Engineer: How does a small helical binder hold a surface that mixes greasy side chains, charges and exposed backbone? The nonpolar parts need covering without leaving polar groups stranded. Our target is a C_GCAxxG_C_C family protein from an unclassified Spirochaetota, and the binder has 72 residues.

Target sequence: MNEPLYKKISDSAGDYHNRGFNCAESIFLAFREVAAPDLSEDMVRIATPFGGGLGRSGCLCGALSGGVIILGAARGRTTPETPRKESYELSSEFHNRFKSKFGATCCRVLVKNEFGSKEQGERCYEIITGSAELLMKFLVEKGIA

Starting binder: DEFRKLYIRLRKEAENANEKEKEAMVKQLIEAYKKADKSKKDIAIIAAYIMIAKLMDPEKQKEYNEILEKLQ

Computed backbone of the complex, before any changes:
Amino acid sequence: MNEPLYKKISDSAGDYHNRGFNCAESIFLAFREVAAPDLSEDMVRIATPFGGGLGRSGCLCGALSGGVIILGAARGRTTPETPRKESYELSSEFHNRFKSKFGATCCRVLVKNEFGSKEQGERCYEIITGSAELLMKFLVEKGIA
Amino acid sequence: DEFRKLYIRLRKEAENANEKEKEAMVKQLIEAYKKADKSKKDIAIIAAYIMIAKLMDPEKQKEYNEILEKLQ
Repeated sequence: MNEPLYKKISDSAGDYHNRGFNCAESIFLAFREVAAPDLSEDMVRIATPFGGGLGRSGCLCGALSGGVIILGAARGRTTPETPRKESYELSSEFHNRFKSKFGATCCRVLVKNEFGSKEQGERCYEIITGSAELLMKFLVEKGIA
Repeated sequence: DEFRKLYIRLRKEAENANEKEKEAMVKQLIEAYKKADKSKKDIAIIAAYIMIAKLMDPEKQKEYNEILEKLQ
């Protein structure tokens, strides 16, 4: 039913990565256009330091953290007087689905290749495109998209 | 920019749309896709698929998804 949607969004995220954006930036940019179109493209700068698992520290995977940034754009709060429960539940559930799909949430487990290698790029591309599919399914299921 | 303004507006209106309005919104996005220049086609088609999935029942989703496939 939604196979063309998932392919298109996955390709979009992959294309951003092929242009040199990191995992978090790629997920953010692809989803900003369609799930948070009010956000300026320049807000991608918030995603930059999540690449390589927090600046190449090896965890948390940038594709996962980029997805959480998008959930924040959609369901985050601006004041402590509004409840955080929905946002926390969405983030936790997306995290759990990511872990179930890929087996882990840390770059150092998901990607064993040297940063900058061809093999690392190929593996990250797979994680990015798979994460985009997962996030789009999640957003549609939750009625956010 | 014109597409983005339309899409933002439709996302807001969809929150309280009745069934007739929902279908009209989907049709508006399909027309916007047809008119989009090459650099905007991918964003427009994704937005159209999202709104079909969000606003239409499964039978209508199949109908409109087939329309989009034929336009590509």

Analyst: All structures and binding effects here are predictions, and none is measured. In the starting model, the binder's first helix lies along the target's 34–38 stretch. Its third helix meets target Pro4, Leu5, Lys8, Ile9, Glu33 and Val34, and its fourth reaches the target's N-terminus.

Engineer: What happens with Arg11→Phe and Ile46→Leu in the binder?

Analyst: That design scores far below the start. Arg11, in helix 1, hydrogen-bonds to the backbone of target Val34 and Ala35, which a phenyl ring cannot do. Ile46, in helix 3, fits against target Lys8, Ile9 and Val34, and leucine branches differently. No reliable complex emerges, and either swap could be responsible.

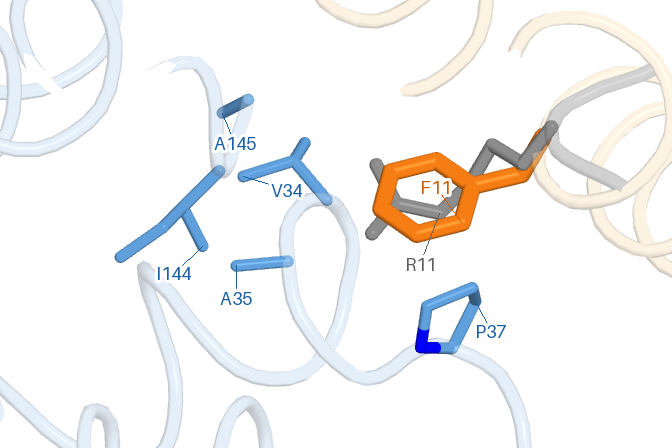
Arg11→Phe near target Val34, Ala35 and Pro37, with the old side chain gray, the new one orange and target residues blue. These views use one predicted model apiece and draw its polar contacts as dashes; the text follows the consensus of the predictions, so the two can differ.

Engineer: And Asn65→Pro with Gln72→Glu?

Analyst: Far below the start. Asn65, in helix 4, loses its hydrogen bond to the backbone of target Met1, and the terminal residue loses its bond to target Lys8. Glutamate might seem a natural partner for lysine, but it forms no lasting contact. Proline may also distort the helix.

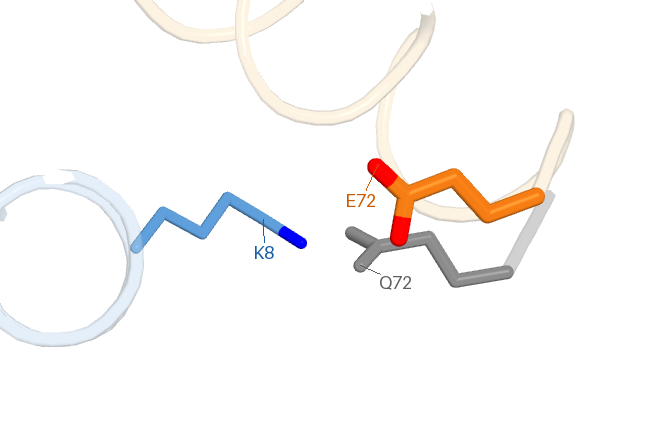
Gln72→Glu beside target Lys8.

Engineer: How about Ile46→Phe and Tyr49→Phe, both in helix 3?

Analyst: This also scores far below the start. Phe46 keeps its neighbours and adds target Leu5, while Phe49 keeps Leu5 but leaves target Pro4. The binder's bonds to target Met1 and Lys8 disappear. Perhaps the bulk at 46 displaces the helix, though the pair cannot establish that.

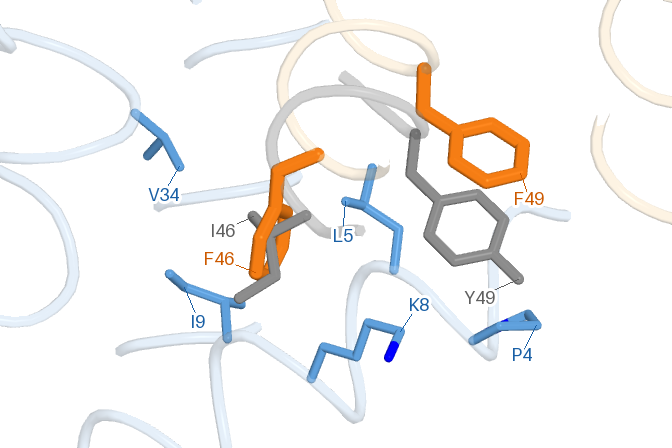
Ile46→Phe and Tyr49→Phe among target Pro4, Leu5, Lys8, Ile9 and Val34.

Engineer: What do Tyr49→Val and Glu63→Lys give?

Analyst: A design far below the start, with no dependable placement. Valine may be too short to cover target Pro4 and Leu5 as tyrosine does. Glu63, in helix 4, has no stable target contact, but reversing its charge could still matter.

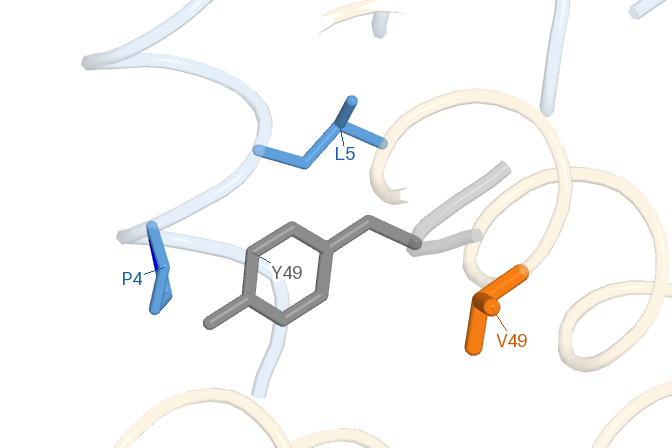
Tyr49→Val laid onto the earlier design's pose, beside target Pro4 and Leu5.

Engineer: Suppose the swaps are Ile46→Thr and Tyr49→Asp.

Analyst: The result falls far below the start, and the binding arrangement is uncertain. Both swaps put polar groups where the binder covers hydrocarbon, including target Pro4, Leu5 and Ile9. Burying them would probably cost water contacts with little in return.

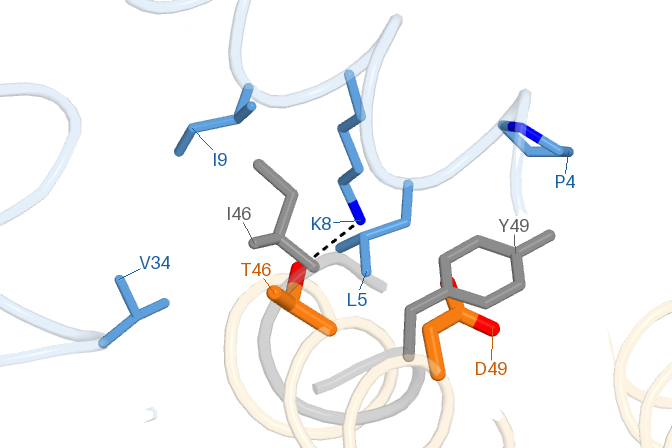
Ile46→Thr and Tyr49→Asp with target Pro4, Leu5, Lys8, Ile9 and Val34.

Engineer: What about Arg4→Val with Ile43→His?

Analyst: It scores below the start. In helix 3, His43 still rests against target Glu33 and adds a hydrogen bond to it. In helix 1, Val4 escapes arginine's like-charge encounter with target Arg32, but gives up bonds to the backbone of target Pro37 and Asp38. That loss may outweigh the gains.

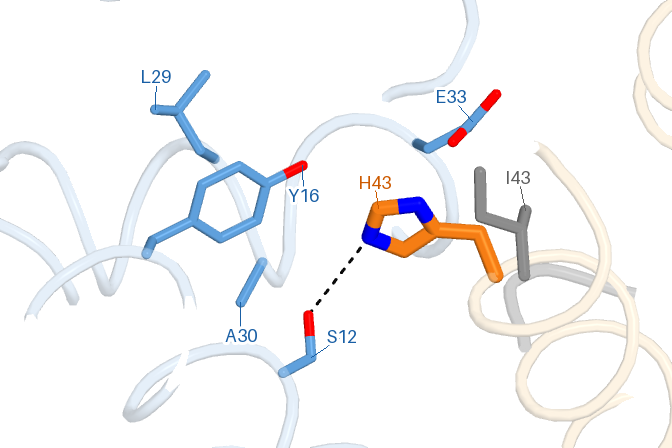
Ile43→His near target Ser12, Tyr16, Leu29, Ala30 and Glu33.

Engineer: And Tyr49→Met with Ile50→Ser?

Analyst: This pair scores above the start and becomes the working design. Flexible Met49 covers target Pro4 and Leu5 and extends to Lys8. Ser50 only grazes target Leu5, Val34, Met136 and Ala145, where isoleucine packs. The binder also gains hydrogen bonds to target Asn2 and the Gly143 backbone, while losing the one to Met1. A smaller residue at 50 may let the helix settle differently, but neither swap is seen alone.

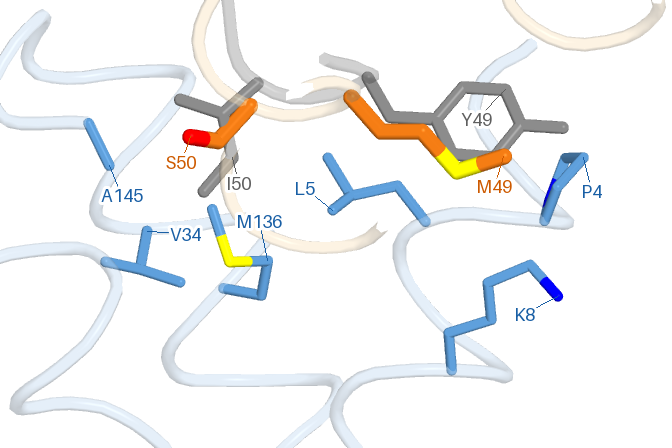
Ile50→Ser and Tyr49→Met with target Pro4, Leu5, Lys8, Val34, Met136 and Ala145.

Engineer: How do Lys20→Glu and Ala47→Leu compare with that?

Analyst: They score above it, so both enter the working design. Ala47, in helix 3, hardly reaches target Glu33 and Val34, whereas leucine packs against both, even as Ile46 leaves Val34. Filling that space is a plausible explanation. Position 20, in helix 2, has no persistent target contact either way, though an indirect effect remains possible.

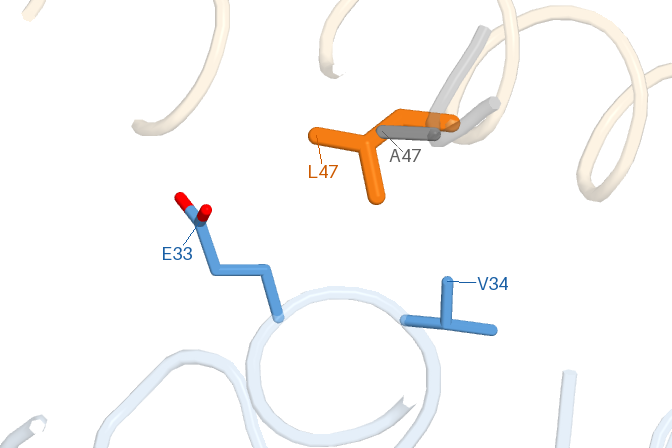
Ala47→Leu beside target Glu33 and Val34.

Engineer: What comes of Arg11→Trp and Glu69→Ser?

Analyst: The design scores below the working one. Arg11 by now bonds to the backbone of target Ile144 as well as Val34 and Ala35. Tryptophan lies against target Ala35 and Pro37 without those bonds. In helix 4, Ser69 gives up glutamate's salt bridge to target Lys8 and its contact with Pro4. Either loss could matter.

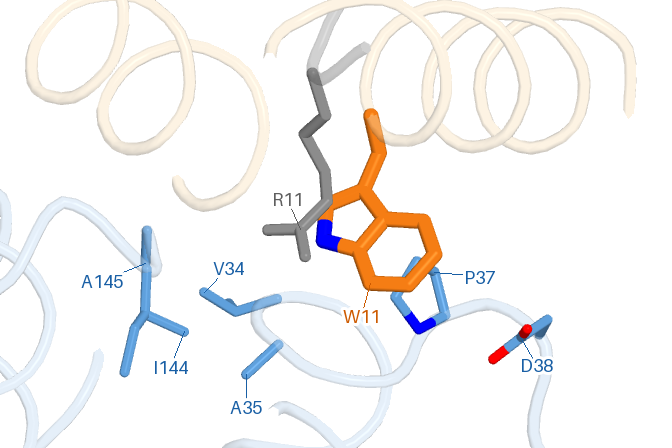
Arg11→Trp near target Val34, Ala35, Pro37, Asp38 and Ile144.

Engineer: And Arg11→Asn with Ile43→Glu?

Analyst: Below the working design again. Asparagine can donate hydrogen bonds but seems too short here, merely brushing target Pro37. Glu43 replaces packing against target Glu33 with a nearby negative charge, which should repel it. The binder's Tyr7 also loses its hold on target Val34.

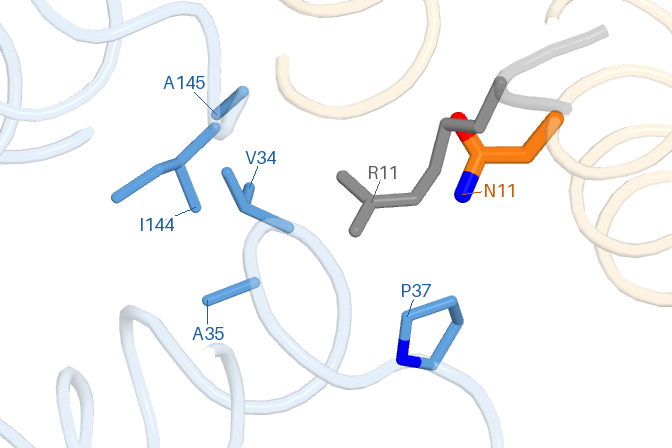
Arg11→Asn near target Val34, Ala35, Pro37 and Ile144.

Engineer: Where do Ser50→Ala and Gln61→Ser land?

Analyst: Above the working design, and both carry forward. Ala50 touches target Leu5, Val34, Met136 and Ala145 as lightly as serine does, but lacking a hydroxyl probably suits those nonpolar neighbours and favors the helix. In helix 4, Ser61 skims target Met1 and Asn2. Nearby, binder Pro58 gains a backbone hydrogen bond with Met1, while Asn65 loses its bond to Asn2. The credit cannot be divided.

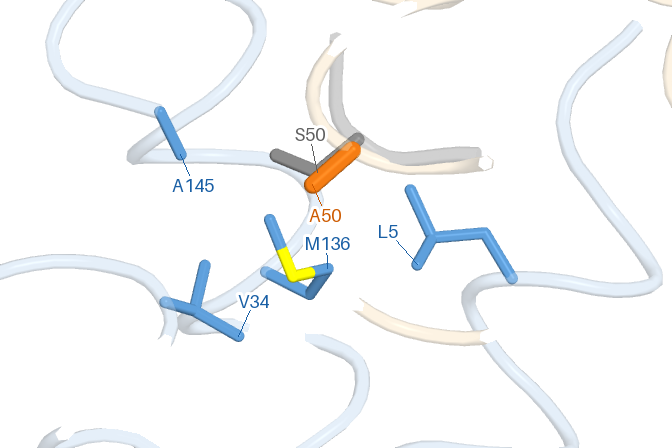
Ser50→Ala among target Leu5, Val34, Met136 and Ala145.

Engineer: What about Arg11→Trp paired with Ala53→Glu?

Analyst: That scores far below the working design. Trp11 bonds to the backbone of target Ile144, but not Val34 or Ala35. In helix 3, Glu53 stays against target Val140 and bonds to Asn2, while binder Pro58 loses Met1. A charge beside valine may add to the cost of losing arginine.

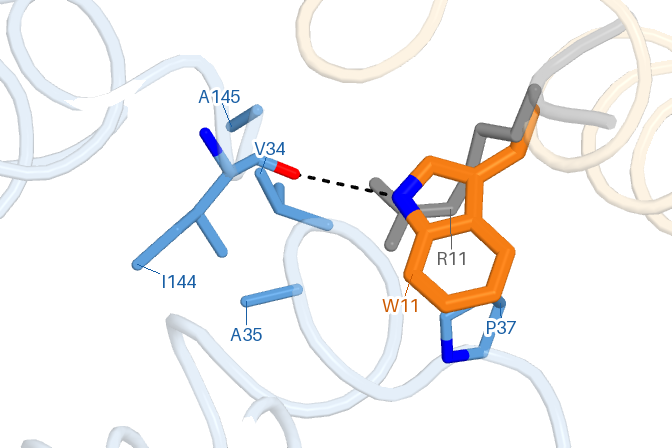
Arg11→Trp near target Val34, Ala35, Pro37, Ile144 and Ala145.

Engineer: How does the binder take Tyr7→Leu and Ile46→Pro?

Analyst: It drops far below the working design and finds no convincing position. Leucine lacks the hydroxyl with which Tyr7, in helix 1, can bond to the backbone of target Val34. Proline likely disrupts helix 3 just where it meets target Lys8 and Ile9.

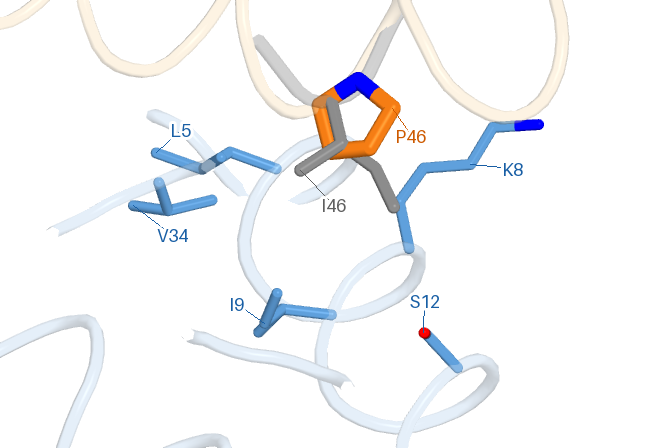
Ile46→Pro near target Leu5, Lys8, Ile9, Ser12 and Val34.

Engineer: And Ile43→Val with Leu47→Glu?

Analyst: Far below the working design, with no trustworthy complex to inspect. Both original side chains lie against target Glu33, and Leu47 also covers Val34. Valine shortens one, while glutamate would bring negative charge up to Glu33 and a nonpolar surface, the likelier problem.

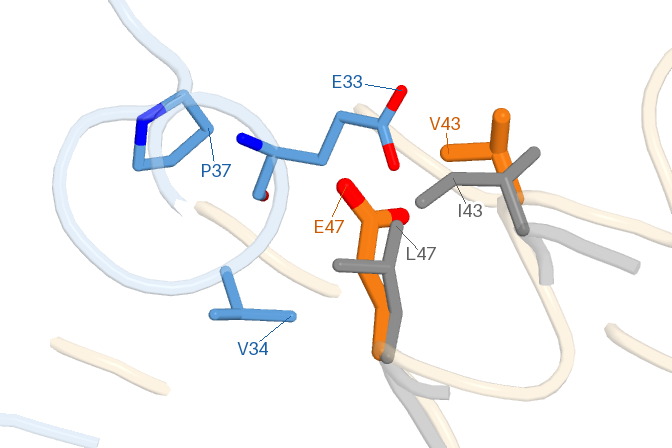
Leu47→Glu and Ile43→Val near target Glu33, Val34 and Pro37.

Engineer: What do Asn65→Arg and Glu69→Pro do?

Analyst: Together they score far below the working design. Arg65 turns a faint contact into a salt bridge with target Glu3 and packing on Leu5, and Pro69 keeps the contact with target Pro4. Yet binder Pro58 and Gln72 lose their bonds to target Met1 and Lys8. Proline may unsettle helix 4 more than the new contacts can offset.

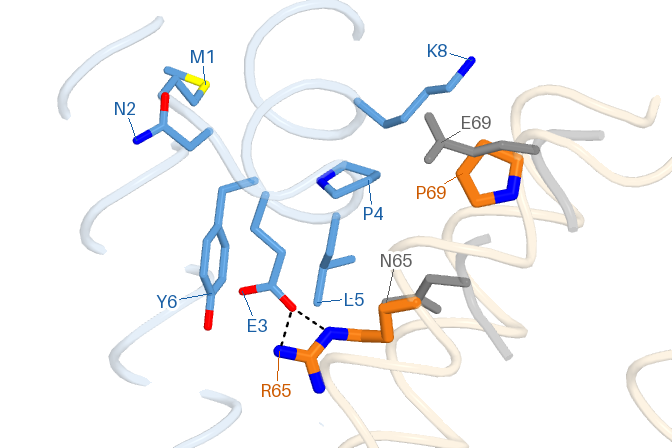
Asn65→Arg and Glu69→Pro along target residues Met1 to Tyr6 and Lys8.

Engineer: How about Ile46→Val and Leu47→Arg?

Analyst: This design sits far below the working one. The shorter Val46 keeps target Lys8 but loses Ile9. Arg47 bonds to the backbone of target Glu33, with no salt bridge, and forfeits leucine's packing on Glu33 and Val34. Binder Arg4 also loses its salt bridge to Glu33. Opposite charge appears a poor substitute for nonpolar fit here.

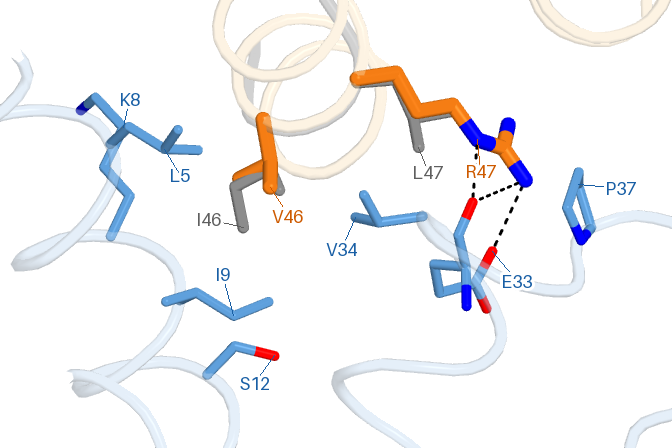
Ile46→Val and Leu47→Arg near target Lys8, Ile9, Glu33 and Val34.

Engineer: And Arg11→Val with Pro58→Ile?

Analyst: It scores far below the working design, and its placement is unresolved. Valine's side chain cannot supply arginine's hydrogen bonds. Pro58 bonds to target Met1 through its backbone, which isoleucine could do in principle, but the swap may reshape that part of helix 4.

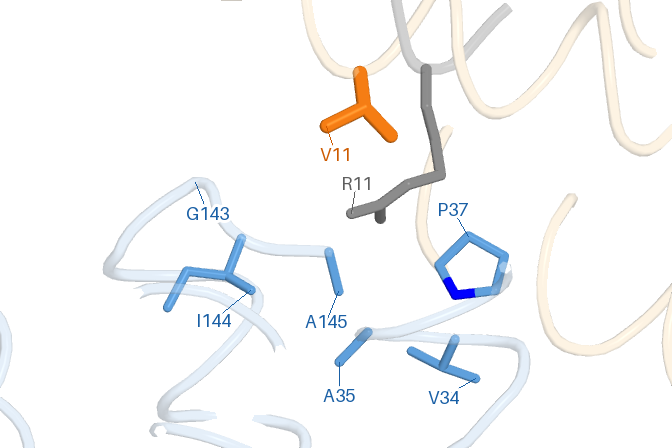
Arg11→Val near target Val34, Ala35, Pro37 and Ile144.

Engineer: What happens with Ala53→Trp and Asn65→Gln?

Analyst: They score below the working design. Trp53 leaves target Val140 to lie against Met1 and Asn2, bonding to the latter, and Gln65 packs on target Pro4. Binder Pro58 loses its bond to Met1, and Lys54 trades packing on target Ala145 for a backbone bond. The large ring may displace the target's N-terminus, though the contacts alone don't settle the cause.

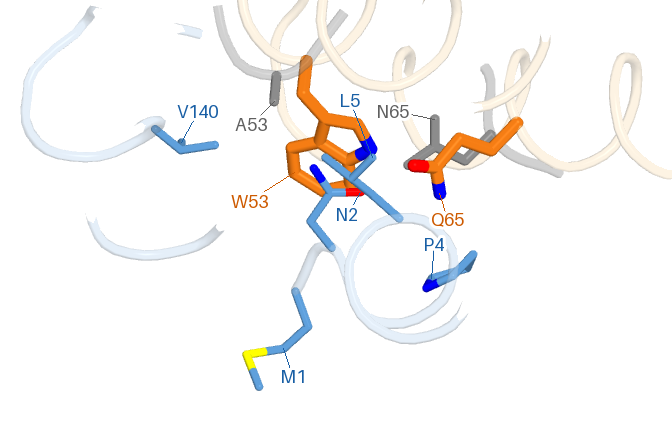
Ala53→Trp and Asn65→Gln with target Met1, Asn2, Pro4, Leu5 and Val140.

Engineer: Which design is best overall?

Analyst: The one carrying Lys20→Glu, Ala47→Leu, Tyr49→Met, Ile50→Ala and Gln61→Ser. It scores far above the start, with a confidently predicted interface.

Final binder: DEFRKLYIRLRKEAENANEEEKEAMVKQLIEAYKKADKSKKDIAIILAMAMIAKLMDPEKSKEYNEILEKLQ

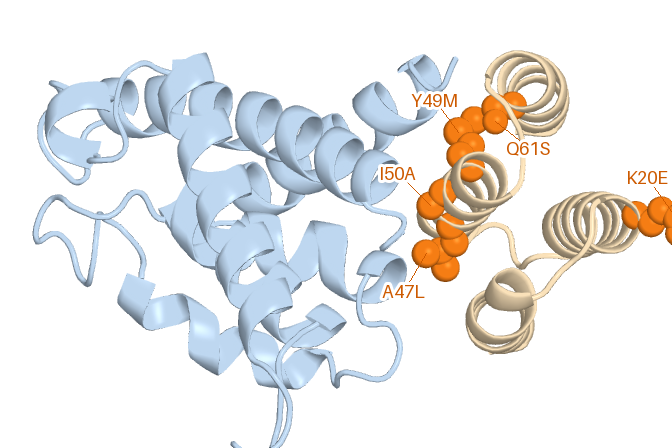
The final complex, with the target pale blue, the binder pale orange and side chains that differ from the start as orange spheres.

Engineer: So what does this target want from a binder?

Analyst: Since the swaps come in pairs, each preference is an inference. The predictions favor a closely fitted, nonpolar face on helix 3: Ile43 against target Glu33, Ile45 and Ile46 at the Lys8 and Ile9 patch, Leu47 over Glu33 and Val34, and flexible Met49 across Pro4, Leu5 and Lys8. Small alanines suit 50 and 53.

Around that face, they favor long side chains that donate hydrogen bonds to target backbone: Arg4 to Pro37, Tyr7 to Val34, Arg11 to Val34, Ala35 and Ile144, and Lys54 to Gly143. Binder Pro58, Glu69 and Gln72 hold the target's N-terminal stretch.

They disfavor replacing Arg11 or Ile46, placing charges at 43, 47, 49 or 53, adding bulk at 53, and introducing proline within the contacting helices. A new hydrogen bond or salt bridge is not enough to expect tighter binding when existing contacts are lost along the way.